# Side-chain changes in a nanobody against a bacterial toxin

The target is a bacterial toxin, or possibly one domain of it: MLKTLLAQRARKDLSEIRQYTVNRWGKEQARKYLGQIRQRMDDLANRRMHGKLREDITPNLKSYHVGRHVIFYVESEKGIEVARVLHDARDFQRHFPS

The starting nanobody, numbered sequentially along its chain: QVQLQESGGGLVQAGGSLRLSCAASGRTDDLYLMGWFRQAPGKEREFVAAIWGSGVAAYDADSVKGRFAISRDNAKNTVYLQMNSLKPEDTAVYYCAAGDFSRLRNFPTNPAYWGQGTQVTVSS

Folding the sequences together gives this model.
């Protein structure tokens, strides 16, 4: 079985999504939503689904929409590495202000 | 911010090998691409190779394909360039470069961070 590897920033992204979802819709909805995101990552890692190639950003990068978020990842022979999980409406313009 | 420190440059005879290192420090948890460029005397700086965060994917320029290999030590935030079958034409200052996610746009032409460079000289 191919693996999903999470970059350090992607782990933080998921934690932030969990916190936001818990605060707005409660723990059960957060569990379901984060589970949906993780299932899509597994589908991408095992080549059951394929994201859109984002060479407009950088070589090898792919993206896949799930719920209100976009999974940004690269493929490898061992599965995928997830670089970020970003909300589709906020600060999604290739620049990250902070 | 992010500091990049190259090492491993030097003088080597044609046909020889050399390994460059680039250590990243500072705010490194956002660095998704690291790589190498080089600039020979009288020439423009050119892309050599780049590698993704955990080392899962890499790419290189045609001029070094098959001879150079880029790799990464995730625990040390250090990227290596193994240079084999060196030619006098590989003589250049080699620069480490890095990009975070917000500045990954077309990394081979516009990386966000640069090291100071290390000299590689290949003698015949």

Structures and outcomes here are computed rather than measured, so every gain, loss or tie in binding is a prediction.

## 1. Phe101 to Glu

Changing the nanobody's Phe101 to Glu is disfavored by the calculation. In the starting design, this CDR3 ring rests against the target's Phe72 and Arg84. Glutamate could in principle pair with that arginine, but no reliable complex emerges, suggesting that nonpolar packing matters more here than a matching charge.

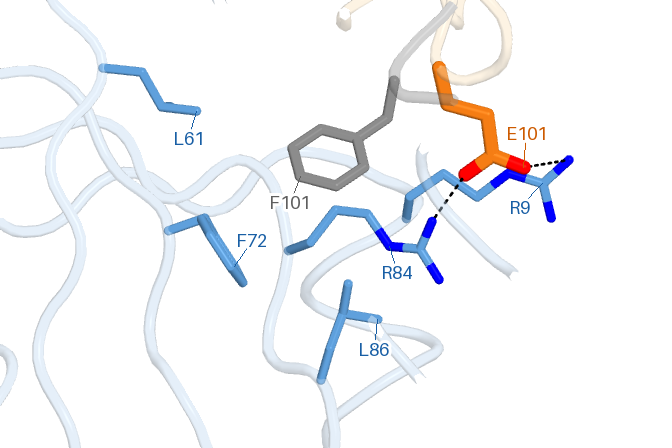
Phe101 to Glu, with the old side chain in gray, the new one in orange, and target residues including Phe72 and Arg84 in blue. Here and below, any dashes link polar atoms that lie close in one sampled model; only those that persist from model to model count as bonds in the text.

## 2. Tyr32 to Met, Trp52 to Leu, Phe101 to Ile

Together, Tyr32 to Met, Trp52 to Leu and Phe101 to Ile score below the parent sequence, still the starting design. Each CDR gives up an aromatic ring: Tyr32 lies against target Ala83 and Arg84, Trp52 against target Thr58, Leu61 and Val74, and Phe101 against target Phe72 and Arg84. The candidate cannot be placed with confidence, and no single change can be blamed.

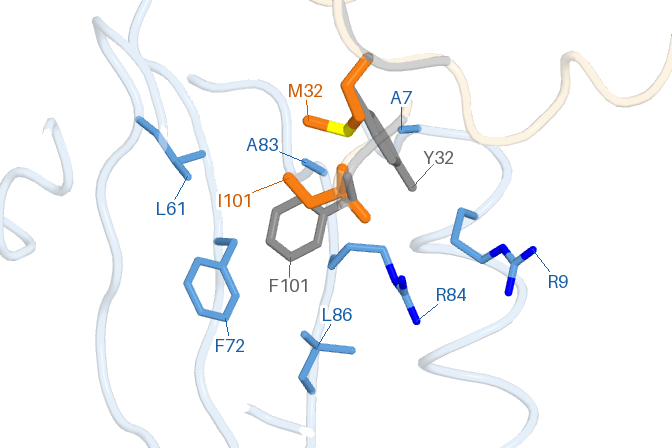
Phe101 to Ile and Tyr32 to Met, overlaid on the parent's pose near target Phe72, Ala83 and Arg84.

## 3. Trp52 to Phe, Ser54 to Ala, Gly99 to Val

The predicted effect of Trp52 to Phe, Ser54 to Ala and Gly99 to Val is positive. In CDR2, the smaller Phe52 keeps only the contact with target Val74. Ala54 trades serine's side-chain hydrogen bond to target Glu81 for packing, while retaining the backbone bond. Position 99, in CDR3, has no stable contact before or after.

Elsewhere, nanobody Tyr32 gains a hydrogen bond to target Glu81, and nanobody Arg105 meets target Phe96, though some packing against target Gln8 and Ser76 disappears. The benefit may come from this resettling. All three changes enter the parent sequence.

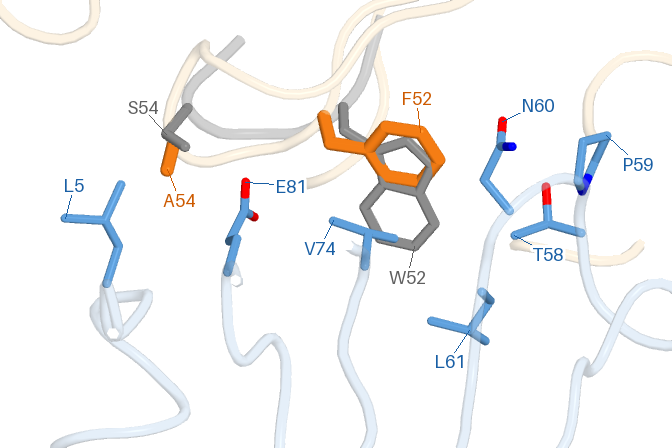
Trp52 to Phe and Ser54 to Ala, with target Thr58, Leu61, Val74 and Glu81.

## 4. Ala58 to Gly

Ala58 to Gly scores about level with the parent sequence and is not kept. This CDR2 alanine has no lasting contact, and glycine only grazes target Asn60, so the methyl group seems to matter little.

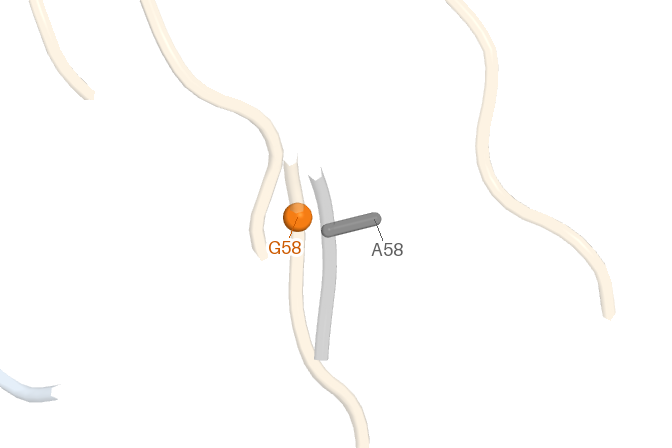
Ala58 to Gly, with no target residue near enough to draw.

## 5. Tyr32 to Asn, Phe52 to Leu, Pro108 to Ile

The calculation strongly disfavors combining Tyr32 to Asn, Phe52 to Leu and Pro108 to Ile. In the parent, Tyr32 contacts target Glu81 and Ala83, Phe52 contacts target Val74, and Pro108 in CDR3 has no consistent partner. The candidate has no dependable pose, which could reflect lost aromatic packing, a less constrained CDR3, or both.

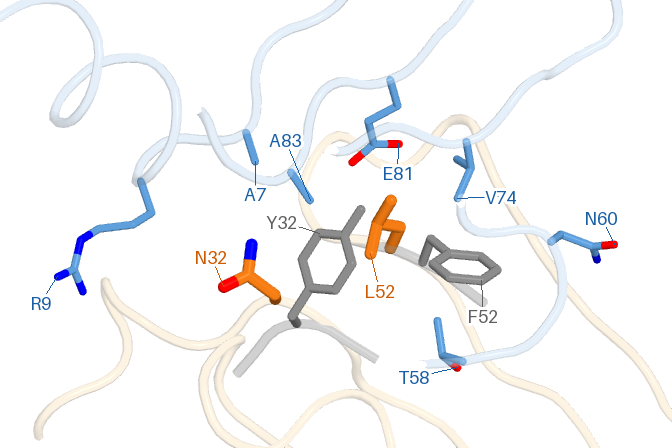
Phe52 to Leu and Tyr32 to Asn, with target Val74, Glu81 and Ala83.

## 6. Phe52 to Asn

On its own, Phe52 to Asn scores far below the parent sequence. A small polar amide replaces the ring against target Val74, and the modelled complex becomes unreliable. The valine's nonpolar surface probably needs a larger, more hydrophobic partner.

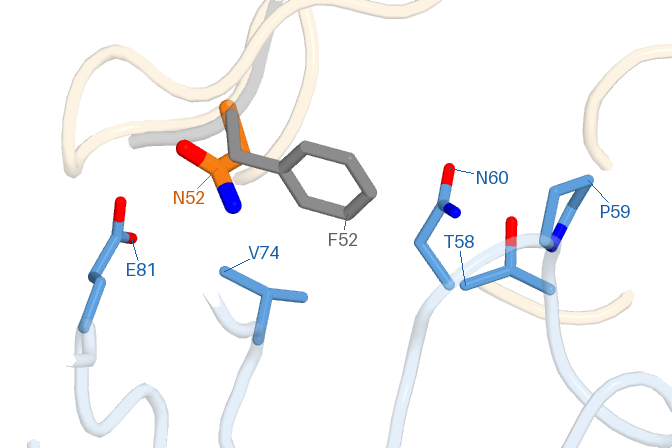
Phe52 to Asn, overlaid on the parent's pose near target Asn60 and Val74.

## 7. Gly53 to Arg

Gly53 to Arg has a strongly negative predicted effect. This CDR2 glycine hydrogen-bonds through its backbone to target Glu81. Arginine offers that glutamate an opposite charge, yet no convincing pose results. Perhaps its charged tip would land in surroundings too nonpolar for it.

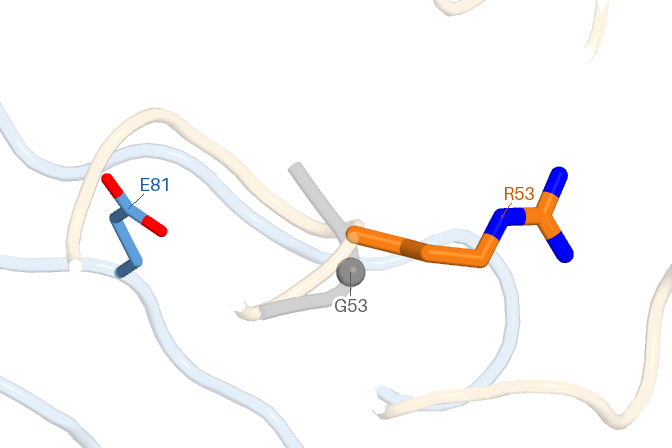
Gly53 to Arg beside target Glu81.

## 8. Phe52 to Tyr, Val99 to Lys, Pro111 to Ala

A candidate with Phe52 to Tyr, Val99 to Lys and Pro111 to Ala is heavily disfavored. Of the original residues, only Phe52 steadily touches the target, at Val74. The other changes might disturb the shape of CDR3, but without a trustworthy pose the contacts cannot identify the cause.

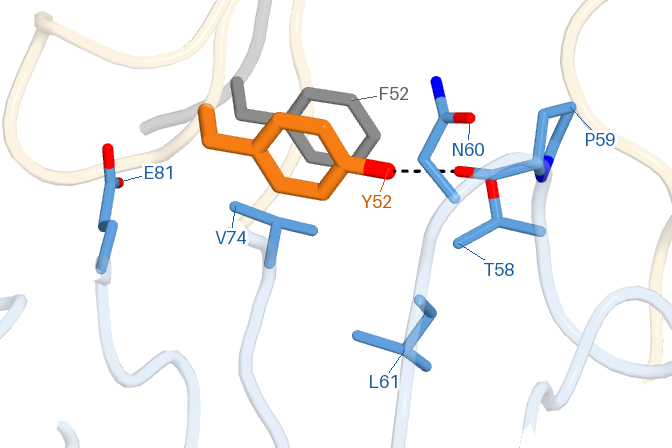
Phe52 to Tyr, with target Thr58, Pro59, Asn60 and Val74.

## 9. Tyr32 to Ala, Gly53 to Trp

Pairing Tyr32 to Ala with Gly53 to Trp scores far above the parent sequence. Ala32 gives up the tyrosine's contacts with target Glu81 and Ala83. Trp53 now covers both, reaches target Ala7, Leu61, Val74 and Val82, and hydrogen-bonds to the target backbone at Glu81 and Val82.

Tryptophan's broad ring and NH donor appear to suit this largely nonpolar patch better than arginine does. Shrinking residue 32 may make room for it, although neither change is tested alone. Both are carried forward.

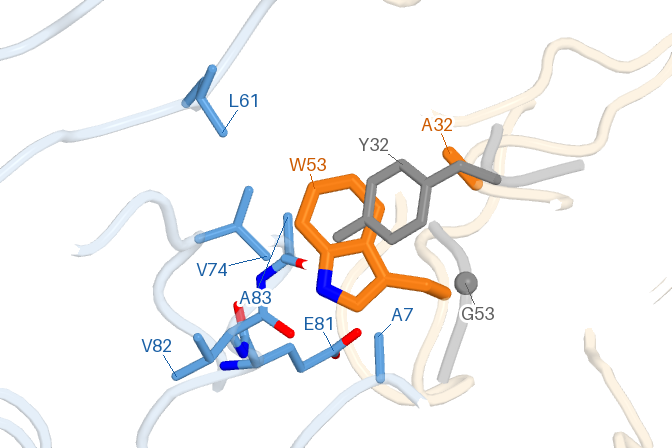
Gly53 to Trp and Tyr32 to Ala, with target Ala7, Leu61, Val74, Glu81, Val82 and Ala83.

## 10. Leu104 to Phe, Phe107 to Tyr

For Leu104 to Phe with Phe107 to Tyr, the predicted effect is sharply negative. In the parent, both CDR3 residues make backbone hydrogen bonds to target Thr58, and Leu104 nestles against target Ile57, Thr58 and Phe96. The candidate finds no reliable placement, possibly because the added bulk crowds a close fit.

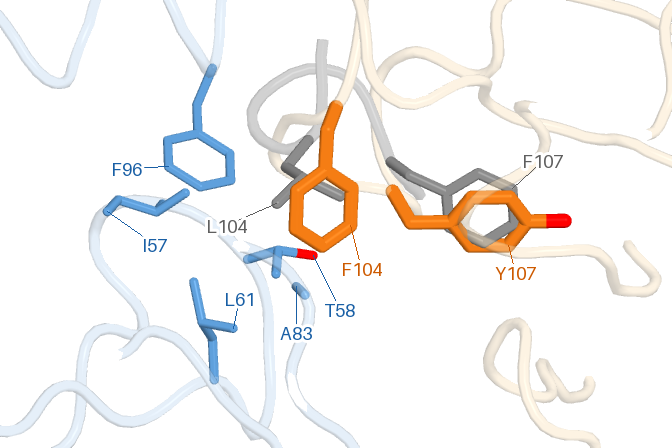
Leu104 to Phe and Phe107 to Tyr, with target Ile57, Thr58 and Phe96.

## 11. Asp29 to Ala, Leu33 to Ile, Phe101 to Leu

The combination of Asp29 to Ala, Leu33 to Ile and Phe101 to Leu is roughly neutral in the calculation and is not adopted. In CDR1, Asp29's salt bridge to target Lys12 disappears, and Ile33 only brushes target Thr58, where leucine packs. Phe101 touches target Ala7, Arg9, Ala83 and Arg84, whereas Leu101 keeps just Ala83. The lost contacts seem dispensable, and position 101 may need nonpolar character more than a ring.

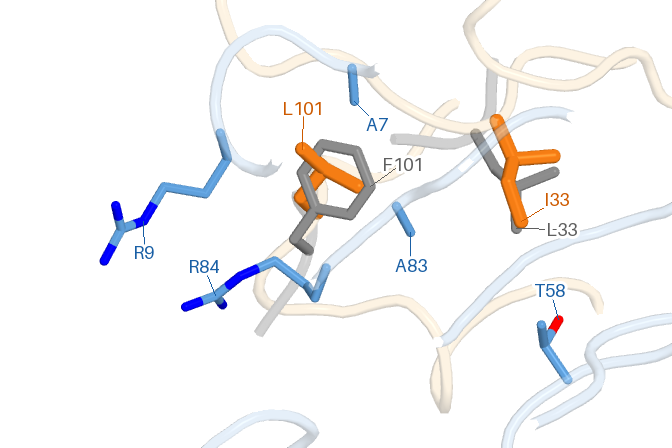
Phe101 to Leu and Leu33 to Ile, with target Arg9, Thr58, Ala83 and Arg84.

## 12. Ala57 to Pro

Ala57 to Pro scores below the parent sequence. This CDR2 alanine touches target Ser76 and makes a backbone hydrogen bond to target Glu81. Proline, which has no backbone NH to donate, keeps neither contact. Nanobody Trp53 also loses its contact with target Leu61 and its bond to the Glu81 backbone, and gains elsewhere apparently do not compensate.

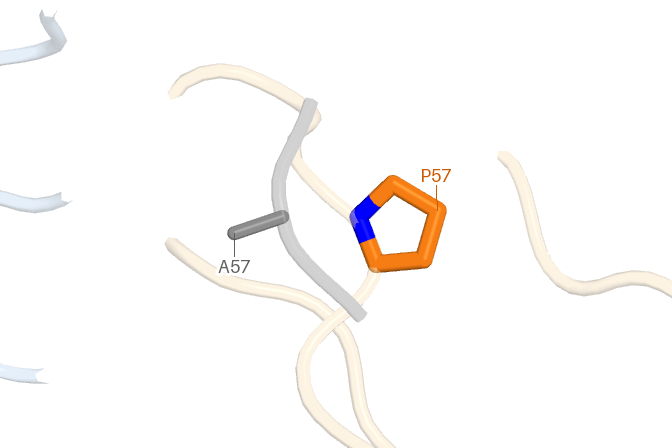
Ala57 to Pro, with the parent overlaid on the new pose and no target residue near enough to draw.

## 13. Phe52 to Leu, Trp53 to Phe

Phe52 to Leu plus Trp53 to Phe is strongly disfavored by the calculation. The pose shifts, and residue 52 leaves target Asn60 and Val74 for Thr58. Phe53, smaller than tryptophan and lacking its NH, merely skims target Glu81. Losing Trp53's broad contact is a likely cause, though the two changes are not separated.

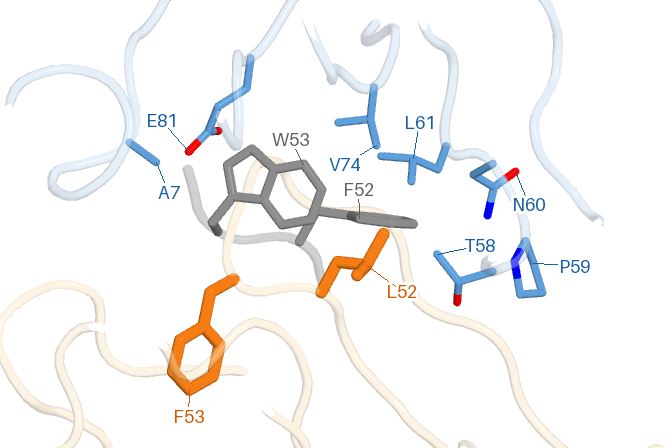
Trp53 to Phe and Phe52 to Leu, with target Thr58, Leu61, Val74 and Glu81.

## 14. Phe52 to Tyr

Made alone, Phe52 to Tyr is favored by the calculation and joins the parent sequence. The ring stays against target Val74, while the new hydroxyl hydrogen-bonds to target Asn60 and the backbone of Pro59. Candidate 8 includes the same change, so its poor result probably reflects the accompanying changes or the earlier parent.

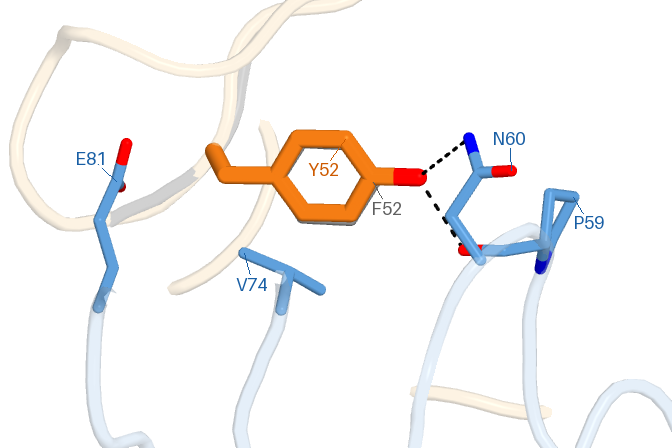
Phe52 to Tyr, with target Pro59, Asn60, Val74 and Glu81.

## 15. Ala32 to Glu, Ala57 to Met, Pro111 to Ala

With Ala32 to Glu, Ala57 to Met and Pro111 to Ala, the candidate scores far below the parent sequence. Glu32 reaches target Ala83, which alanine does not. Met57 packs against target Asn60 instead of Ser76 and keeps the backbone bond to target Glu81. Position 111 still has no stable contact. A charge beside nonpolar surface, bulk at 57 or a looser CDR3 could each contribute.

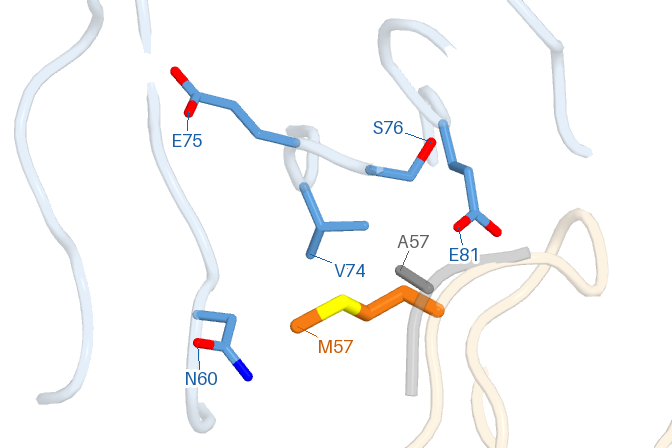
Ala57 to Met, with target Asn60, Ser76 and Glu81.

## 16. Ala57 to Ile

The predicted effect of Ala57 to Ile is strongly negative. Isoleucine retains alanine's contacts and adds packing against target Val74, Glu75 and Glu81, but the neighboring nanobody Val56 loses target Ser76 and Lys78. The branched side chain may wedge the loop out of position, so extra contact need not mean a better fit.

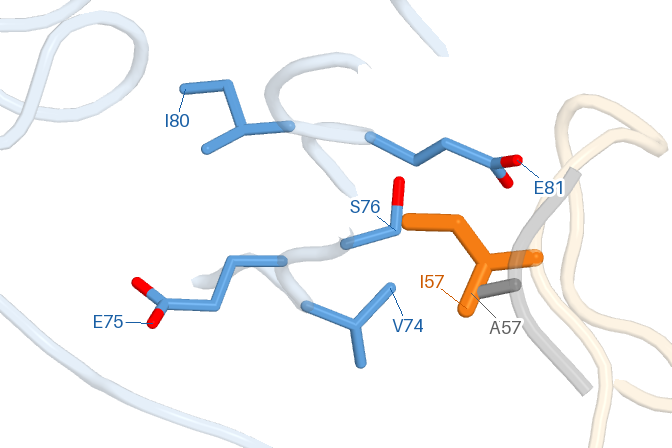
Ala57 to Ile, with target Val74, Glu75, Ser76 and Glu81.

## 17. Gly55 to Arg

The calculation heavily disfavors Gly55 to Arg. Either residue at this CDR2 position only grazes target Glu81, so direct contacts do not explain the result. Nanobody Tyr52 loses its hydrogen bond to target Asn60 while gaining one to Thr58, and nanobody Trp53 loses its bond to the target's Glu81 backbone. Glycine may allow a loop shape that arginine resists.

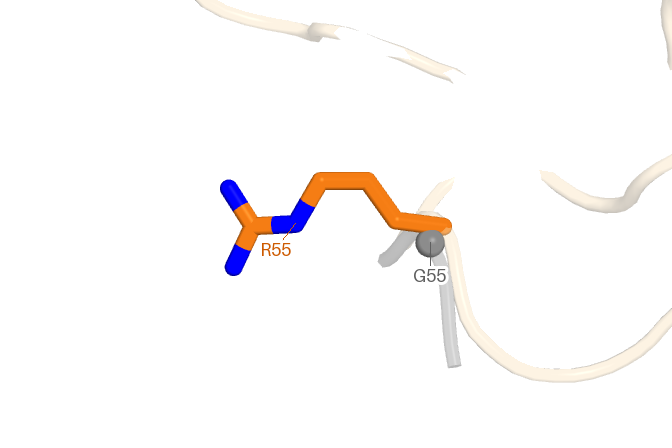
Gly55 to Arg, with no target residue near enough to draw.

## What this target wants from a binder

The best design overall is candidate 14: QVQLQESGGGLVQAGGSLRLSCAASGRTDDLALMGWFRQAPGKEREFVAAIYWAGVAAYDADSVKGRFAISRDNAKNTVYLQMNSLKPEDTAVYYCAAVDFSRLRNFPTNPAYWGQGTQVTVSS

It carries Tyr32 to Ala, Trp52 to Tyr, Gly53 to Trp, Ser54 to Ala and Gly99 to Val. It scores far above the start, with a confidently predicted interface.

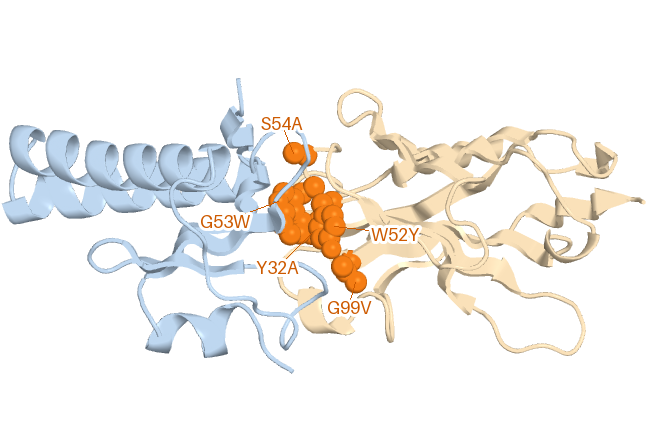
The final complex, with the target in pale blue, the nanobody in pale orange and side chains that differ from the start as orange spheres.

The predictions favor an interface centered on two CDR2 aromatics. Trp53, accompanied by a small Ala32, covers the target patch around Leu61, Val74 and Ala83. Tyr52 combines packing on target Val74 with hydrogen bonds to target Pro59 and Asn60. Small residues are preferred just after them: Ala54, Val56 and Ala57 bond through their backbones to target Glu81, and Gly55 may help the loop turn.

In CDR3, the predictions favor a nonpolar residue at 101 and keeping Leu104 and Phe107 against the target loop around Thr58, with nanobody Arg105 bonding to the target backbone at Asp56 and Phe96. They argue against nonaromatic residues at 52, arginine at 53 or 55, glutamate at 101, and proline or bulky side chains at 57.